Designing a minibinder for a four helix bundle protein from unclassified Elusimicrobiota

Target sequence: METIKELHIFRESENISDSIWKDVLNWDLFCRDTIGKELVNSIDSVNASIAESHSHRSRHGRMHYLYTARGLLFKTLVLVEKASRRELSLVPEVRSAVERLLPHINEYIAQAERAPD

Starting binder: SESSFTFSDEAMDLLMELVDAVEDPDSSPEAIAEIKAKLLEALNADGFNMDDESFEEFLDAFLQ

Here is the predicted structure of the unmutated complex.
């Protein structure tokens, strides 16, 4: 069984979260307190939901948190797009990293759906 | 599955439309349901393969 620190989607989301945090700190107070807060909370919740899924013994519990993580990752992608349209700076690698995490989570979900309980 | 996953511009547009519709107090439940139906179709065409349960959990997380 892989430890949570060895799980690639956990580490990817953690790295994205760290990058977003640094970028948001550079935004003016209004932007930090509105879209910045949502963006940070959304990506932190992806990371937390992946960790929660890893700790569950039942397939149903694991799938619940994985489906939640995927939904929050799409929310993060929408917020990154909104930040871009509002000309709020994010390092270029953040959007591509979020976009790459999406198929990785989806493949992990597919594997978990096929696994026996 | 071994098929490639492609996150499409159509799926992104529908995600944005859904957020706007949910936040608009004038949106009808029927209008929101139509956007949700189109979104599910677009995501599954992209290869996400969501059934009703996984889509409902996706929406709960996406719209929180």
């Amino acid at each position: 069984m892989e430890t949570i620190k060895e799980l690639h989607i956990f580490r990817e989301s953690e790295n994205i979260s760290d990058s977003i945090w640094k970028d948001v700190l550079n935004w003016d107070l209004f932007c930090r307190d509105t879209i910045g807060k949502e963006l940070v909370n959304s990506i932190d919740s992806v990371n937390a939901s992946i960790a929660e899924s890893h700790s569950h013994r039942s397939r149903h519990g694991r799938m619940h948190y994985l489906y939640t993580a995927r939904g929050l990752l799409f929310k993060t992608l929408v917020l990154v797009e909104k930040a871009s349209r509002r000309e709020l700076s994010l390092v270029p690698e953040v959007r591509s990293a979020v976009e790459r995490l999406l198929p990785h989570i989806n493949e992990y979900i597919a594997q978990a759906e096929r696994a026996p309980d | 599955s071994e098929s490639s996953f492609t996150f499409s511009d159509e799926a992104m547009d529908l995600l944005m439309e859904l957020v706007d519709a949910v936040e608009d107090p004038d949106s009808s439940p029927e209008a929101i349901a139509e956007i949700k139906a189109k979104l599910l179709e677009a995501l599954n065409a992209d290869g996400f393969n969501m059934d009703d349960e996984s889509f409902e959990e996706f929406l709960d997380a996406f719209l929180q």

All structures and binding effects here are computed, not measured, and would need confirming by experiment.

1. How would Ala61→Leu change the binder's engagement with the target? It greatly weakens predicted engagement. Ala61, in the binder's third helix, nestles against target Thr68, Gly71 and Leu72; with leucine, the binder cannot be placed reliably. Glycine lets helices approach closely, probably leaving too little room for leucine.

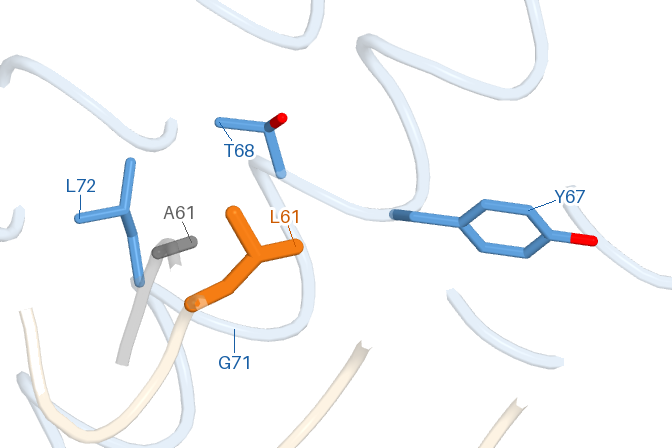
Ala61→Leu, with the old side chain gray, the new one orange, and target Tyr67, Thr68, Gly71 and Leu72 blue. In every panel, a dashed line is a polar contact in that particular model; only those that persist from model to model count as bonds in the text.

2. In which direction does Met16→Glu push binding? Predicted binding stays about level. This first-helix position gives up target Val78 and Lys82, and the binder shifts, its Ser3 and Phe5 reaching target Glu99 while its Phe7 trades target Phe74 and Leu102 for Val78. The gains may offset the losses. The starting design remains the parent.

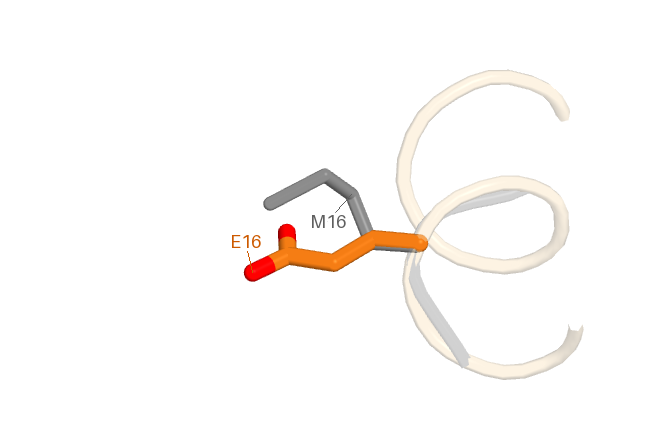
Met16→Glu, with the old binder overlaid on the new pose and no target residue close enough to draw.

3. What does Glu57→Gln do to the interaction? Nothing notable is predicted, and the edit is not kept. This third-helix position loses its hydrogen bond and packing with target His64 but still rests against target Tyr67, which may suffice in this parent.

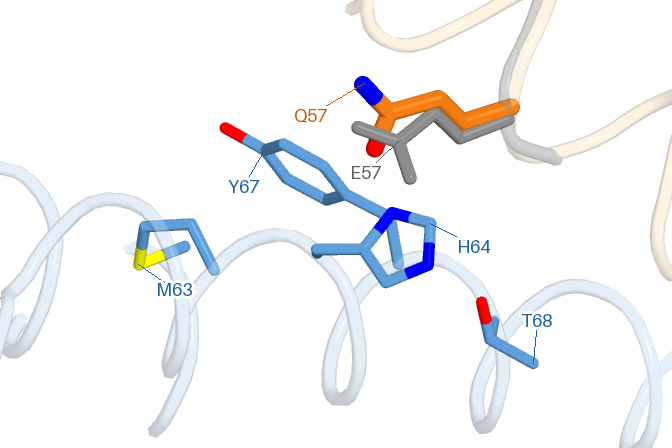
Glu57→Gln beside target Met63, His64, Tyr67 and Thr68.

4. Does Phe62→Leu favour binding or disfavour it? It favours predicted binding, and this variant becomes the parent. Leucine, in the third helix, retains target Phe74 and Lys75 but releases Val78. Binder Val19 now meets that valine, and binder Met16 reaches target Glu81. The smaller hydrophobic side chain may let the first helix settle closer.

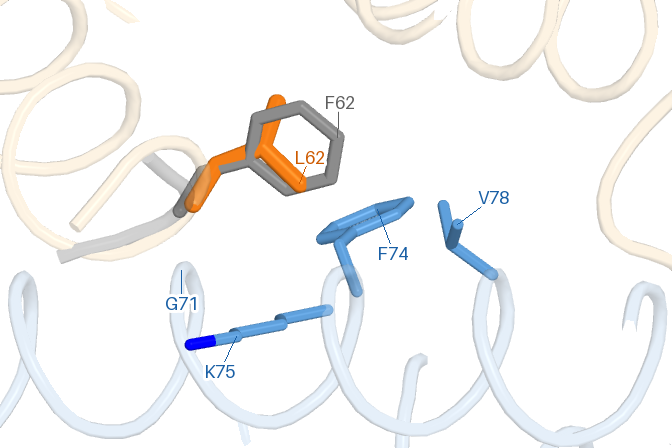
Phe62→Leu beside target Gly71, Phe74, Lys75 and Val78.

5. How would Phe58→Asp change engagement? It sharply weakens modelled engagement. The third-helix ring lies against target Gly71 and Phe74. Aspartate keeps the latter contact and forms a salt bridge with target Arg70, but binder Gly47 loses its backbone hydrogen bond to target Asn106. The charge pair apparently cannot replace a broad nonpolar surface.

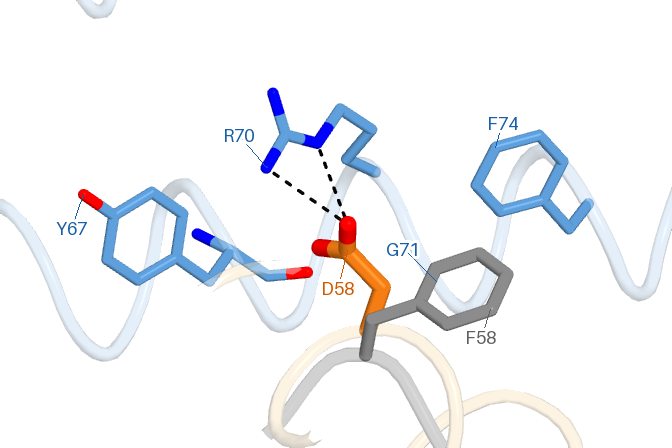
Phe58→Asp beside target Tyr67, Arg70, Gly71 and Phe74.

6. Which way does Glu2→Pro push binding? Computed binding hardly moves, and the parent stays. Neither residue, in the binder's opening loop, holds a lasting contact with the target, so removing the charge and stiffening the backbone probably matter little.

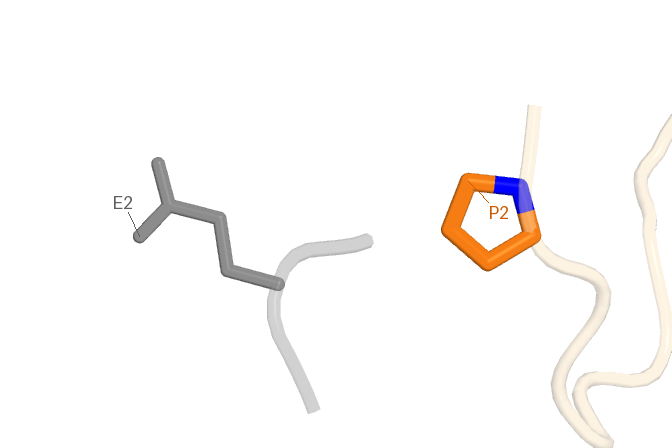
Glu2→Pro, with the old binder overlaid on the new pose and no target residue near enough to show.

7. What does Phe7→Val do to the interaction? It tightens the predicted interaction and is carried forward. This loop position keeps target Phe74 and Leu77 while letting go of Leu102. Target Val78 now meets binder Met12 in place of Leu15. A compact hydrophobic side chain may fit this patch more comfortably than a ring.

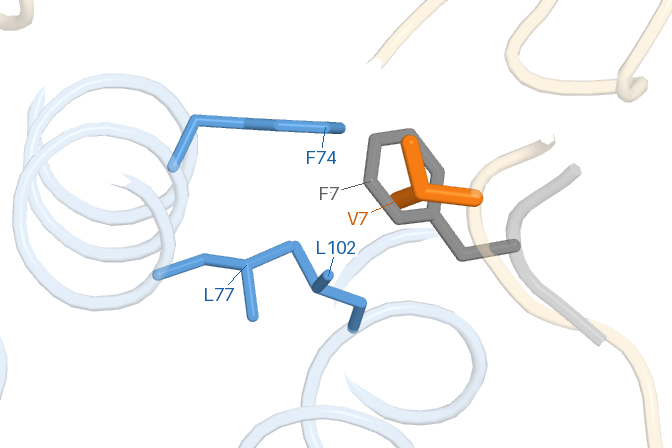
Phe7→Val beside target Phe74, Leu77 and Leu102.

8. Does Phe58→Asn favour binding or disfavour it? It disfavours modelled binding. Asparagine retains target Gly71 and Phe74 and hydrogen-bonds to Arg70, yet binder Val7, Gly47 and Glu57 lose contacts. Since neutral asparagine and charged aspartate both fall short, the missing hydrophobic ring is the likely shared cause.

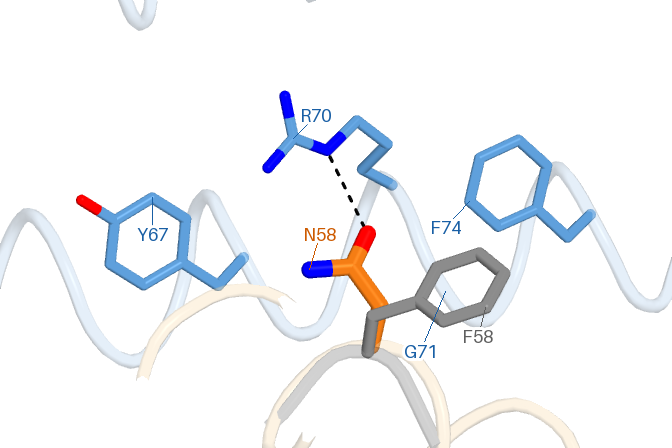
Phe58→Asn beside target Tyr67, Arg70, Gly71 and Phe74.

9. How would Met16→Ser change engagement? Predicted engagement becomes far weaker. In this parent, methionine spans target Val78, Glu81, Lys82 and Arg85; short, polar serine holds none of them. Glutamate also lost its contacts here, but in an earlier parent and with a shift that may have compensated. Serine brings no such gains.

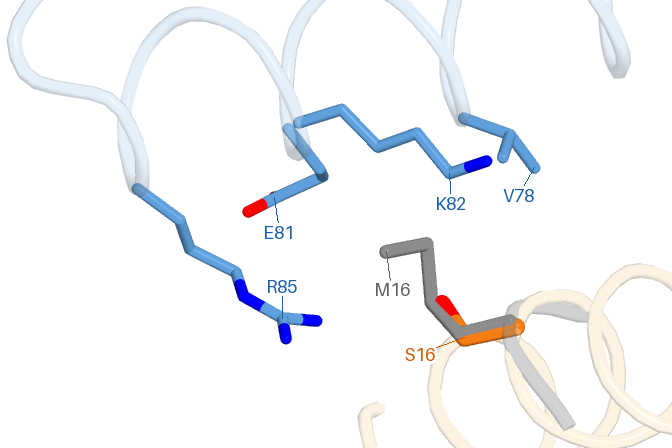
Met16→Ser beside target Val78, Glu81, Lys82 and Arg85.

10. In which direction does Glu23→Met push binding? Downward, by prediction. The first-helix glutamate only grazes target Lys82, and methionine finds no lasting partner. Such slight contact explains little, though attraction between opposite charges could contribute without close packing.

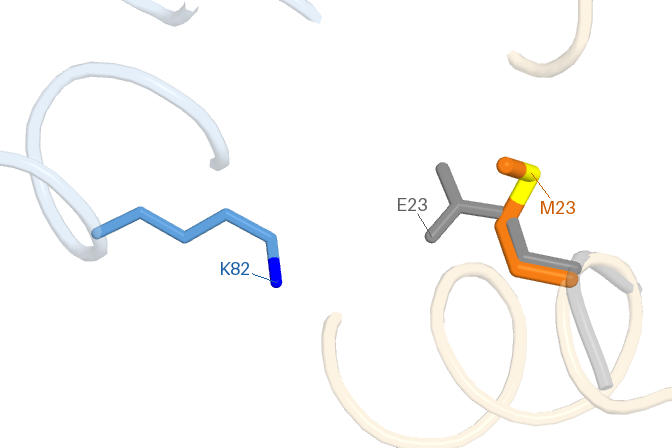
Glu23→Met beside target Lys82.

11. What does Glu57→Gln do to the interaction in the current parent? It greatly loosens the computed interaction. Glutamine still hydrogen-bonds to target His64 and touches Tyr67, but loses the packing against the histidine. These contacts do not explain why an edit tolerated earlier now costs so much.

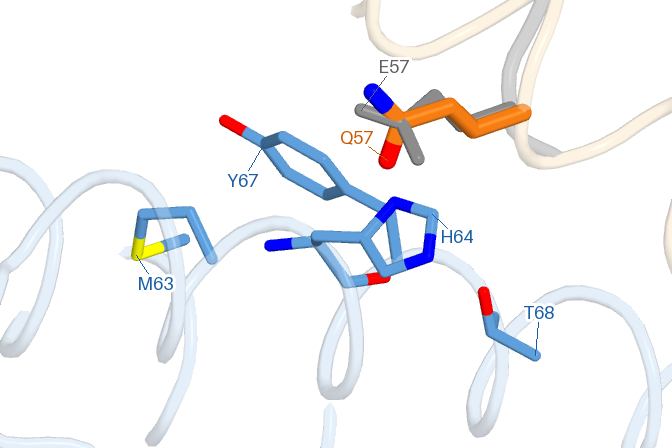
Glu57→Gln with target Met63, His64, Tyr67 and Thr68.

12. Does Asp60→Lys favour binding or disfavour it? Neither, the prediction suggests, so the parent stays. Neither side chain at this third-helix position consistently reaches the target, which probably explains why even a charge reversal is tolerated.

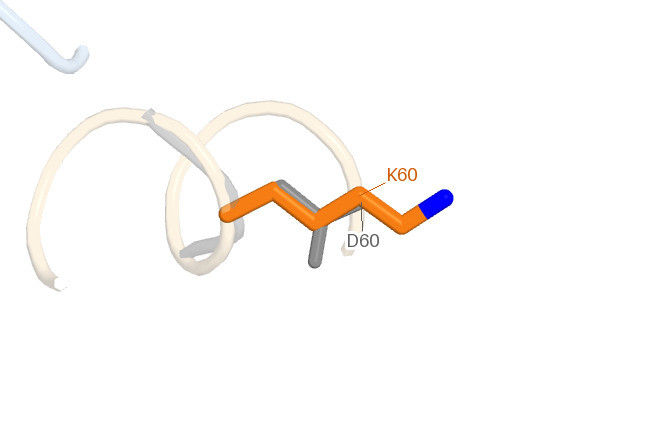
Asp60→Lys, with no target residue close enough to draw.

13. How would Val7→Tyr change engagement? It weakens predicted engagement. Tyrosine keeps target Phe74 and Leu77, regains Leu102 and hydrogen-bonds to Glu99. However, binder Met12 loses target Glu81, and binder Gly47 loses its bond to target Asn106. Both rings tried here trail valine, suggesting that bulk disturbs the wider fit.

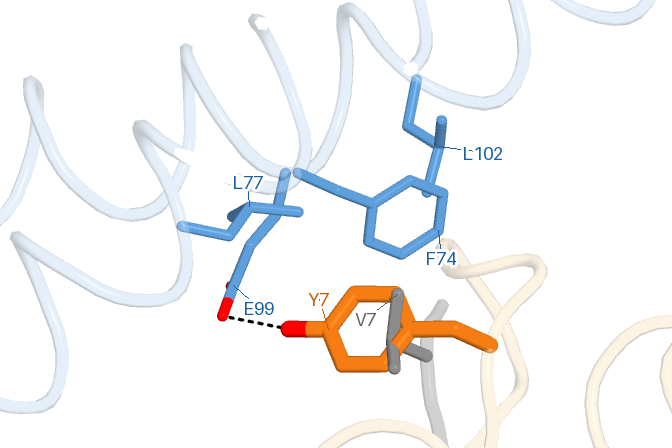
Val7→Tyr beside target Phe74, Leu77, Glu99 and Leu102.

14. Which way does Gly47→Thr push binding? Modelled binding goes down. The loop glycine's backbone hydrogen bond to target Asn106 gives way to a glancing contact, and neighbouring binder Phe48 loses target Leu102. Branched threonine may resist a backbone shape that glycine adopts easily.

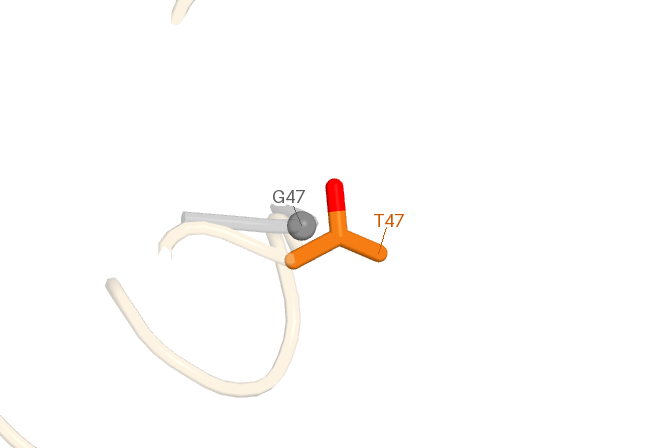
Gly47→Thr, with no target residue near enough to show.

15. What does Phe5→Ala do to the interaction? It tightens the predicted interaction, making this variant the parent. In the opening loop, phenylalanine leans on target Pro103, whereas alanine sits against target Asn106. A methyl group may let the loop lie more snugly, though the exchanged contact alone does not establish why.

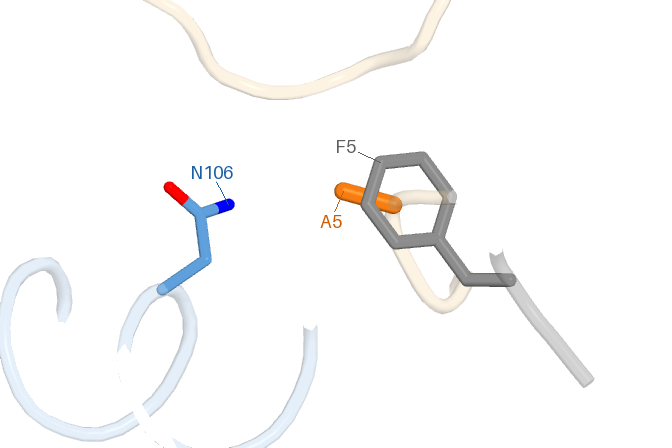
Phe5→Ala beside target Asn106, with the old binder overlaid on the new pose.

16. Does Glu2→Pro favour binding or disfavour it in this parent? Neither, it seems: predicted binding is about the same, and the edit is left out. Glutamate merely brushes target Glu107, while proline meets target Asn106 and Ala110, with a backbone hydrogen bond to the former. Binder Val19 loses target Val78, perhaps cancelling the gain.

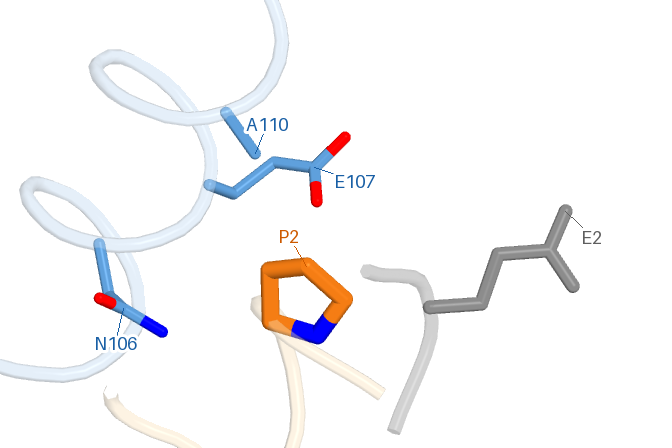
Glu2→Pro beside target Asn106, Glu107 and Ala110, with the old binder overlaid on the new pose.

The best design carries Phe5→Ala/Phe7→Val/Phe62→Leu. Its interface is modelled with confidence, and it is predicted to bind far better than the starting design.

Final sequence: SESSATVSDEAMDLLMELVDAVEDPDSSPEAIAEIKAKLLEALNADGFNMDDESFEEFLDALLQ

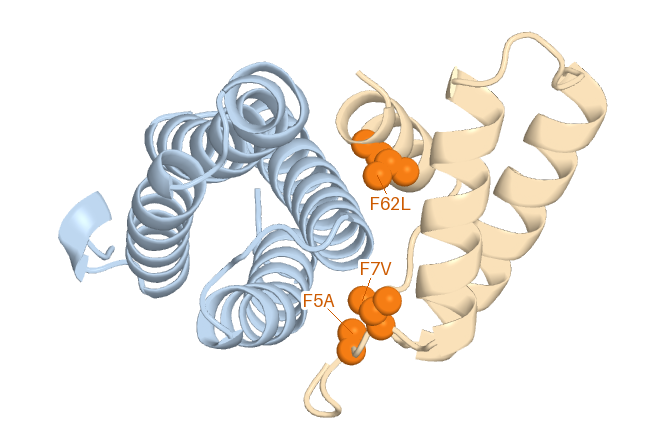
The final complex, with the target pale blue, the binder pale orange and the side chains changed from the start as orange spheres.

The predictions favour a binder that covers target Phe74, Leu77 and Val78 with hydrophobic side chains of suitable size. Binder Val7, Met12, Leu15, Val19, Leu43, Phe48 and Leu62 share that job, alongside the ring of Phe58 and the long side chain of Met16. Smaller nonpolar residues do better than phenylalanine at binder positions 5, 7 and 62, and alanine suits position 61, opposite target Gly71. Around this core, the favoured pairings are binder Gly47 with target Asn106, binder Glu57 with target His64, and binder Glu23 with target Lys82, a salt bridge in the final model.

The predictions argue against bulk at binder positions 7, 47 and 61, small polar replacements at 16 and 58, and loss of glutamate at 23 or, once the core is adjusted, at 57. An added hydrogen bond or salt bridge need not improve predicted binding when it costs contacts elsewhere.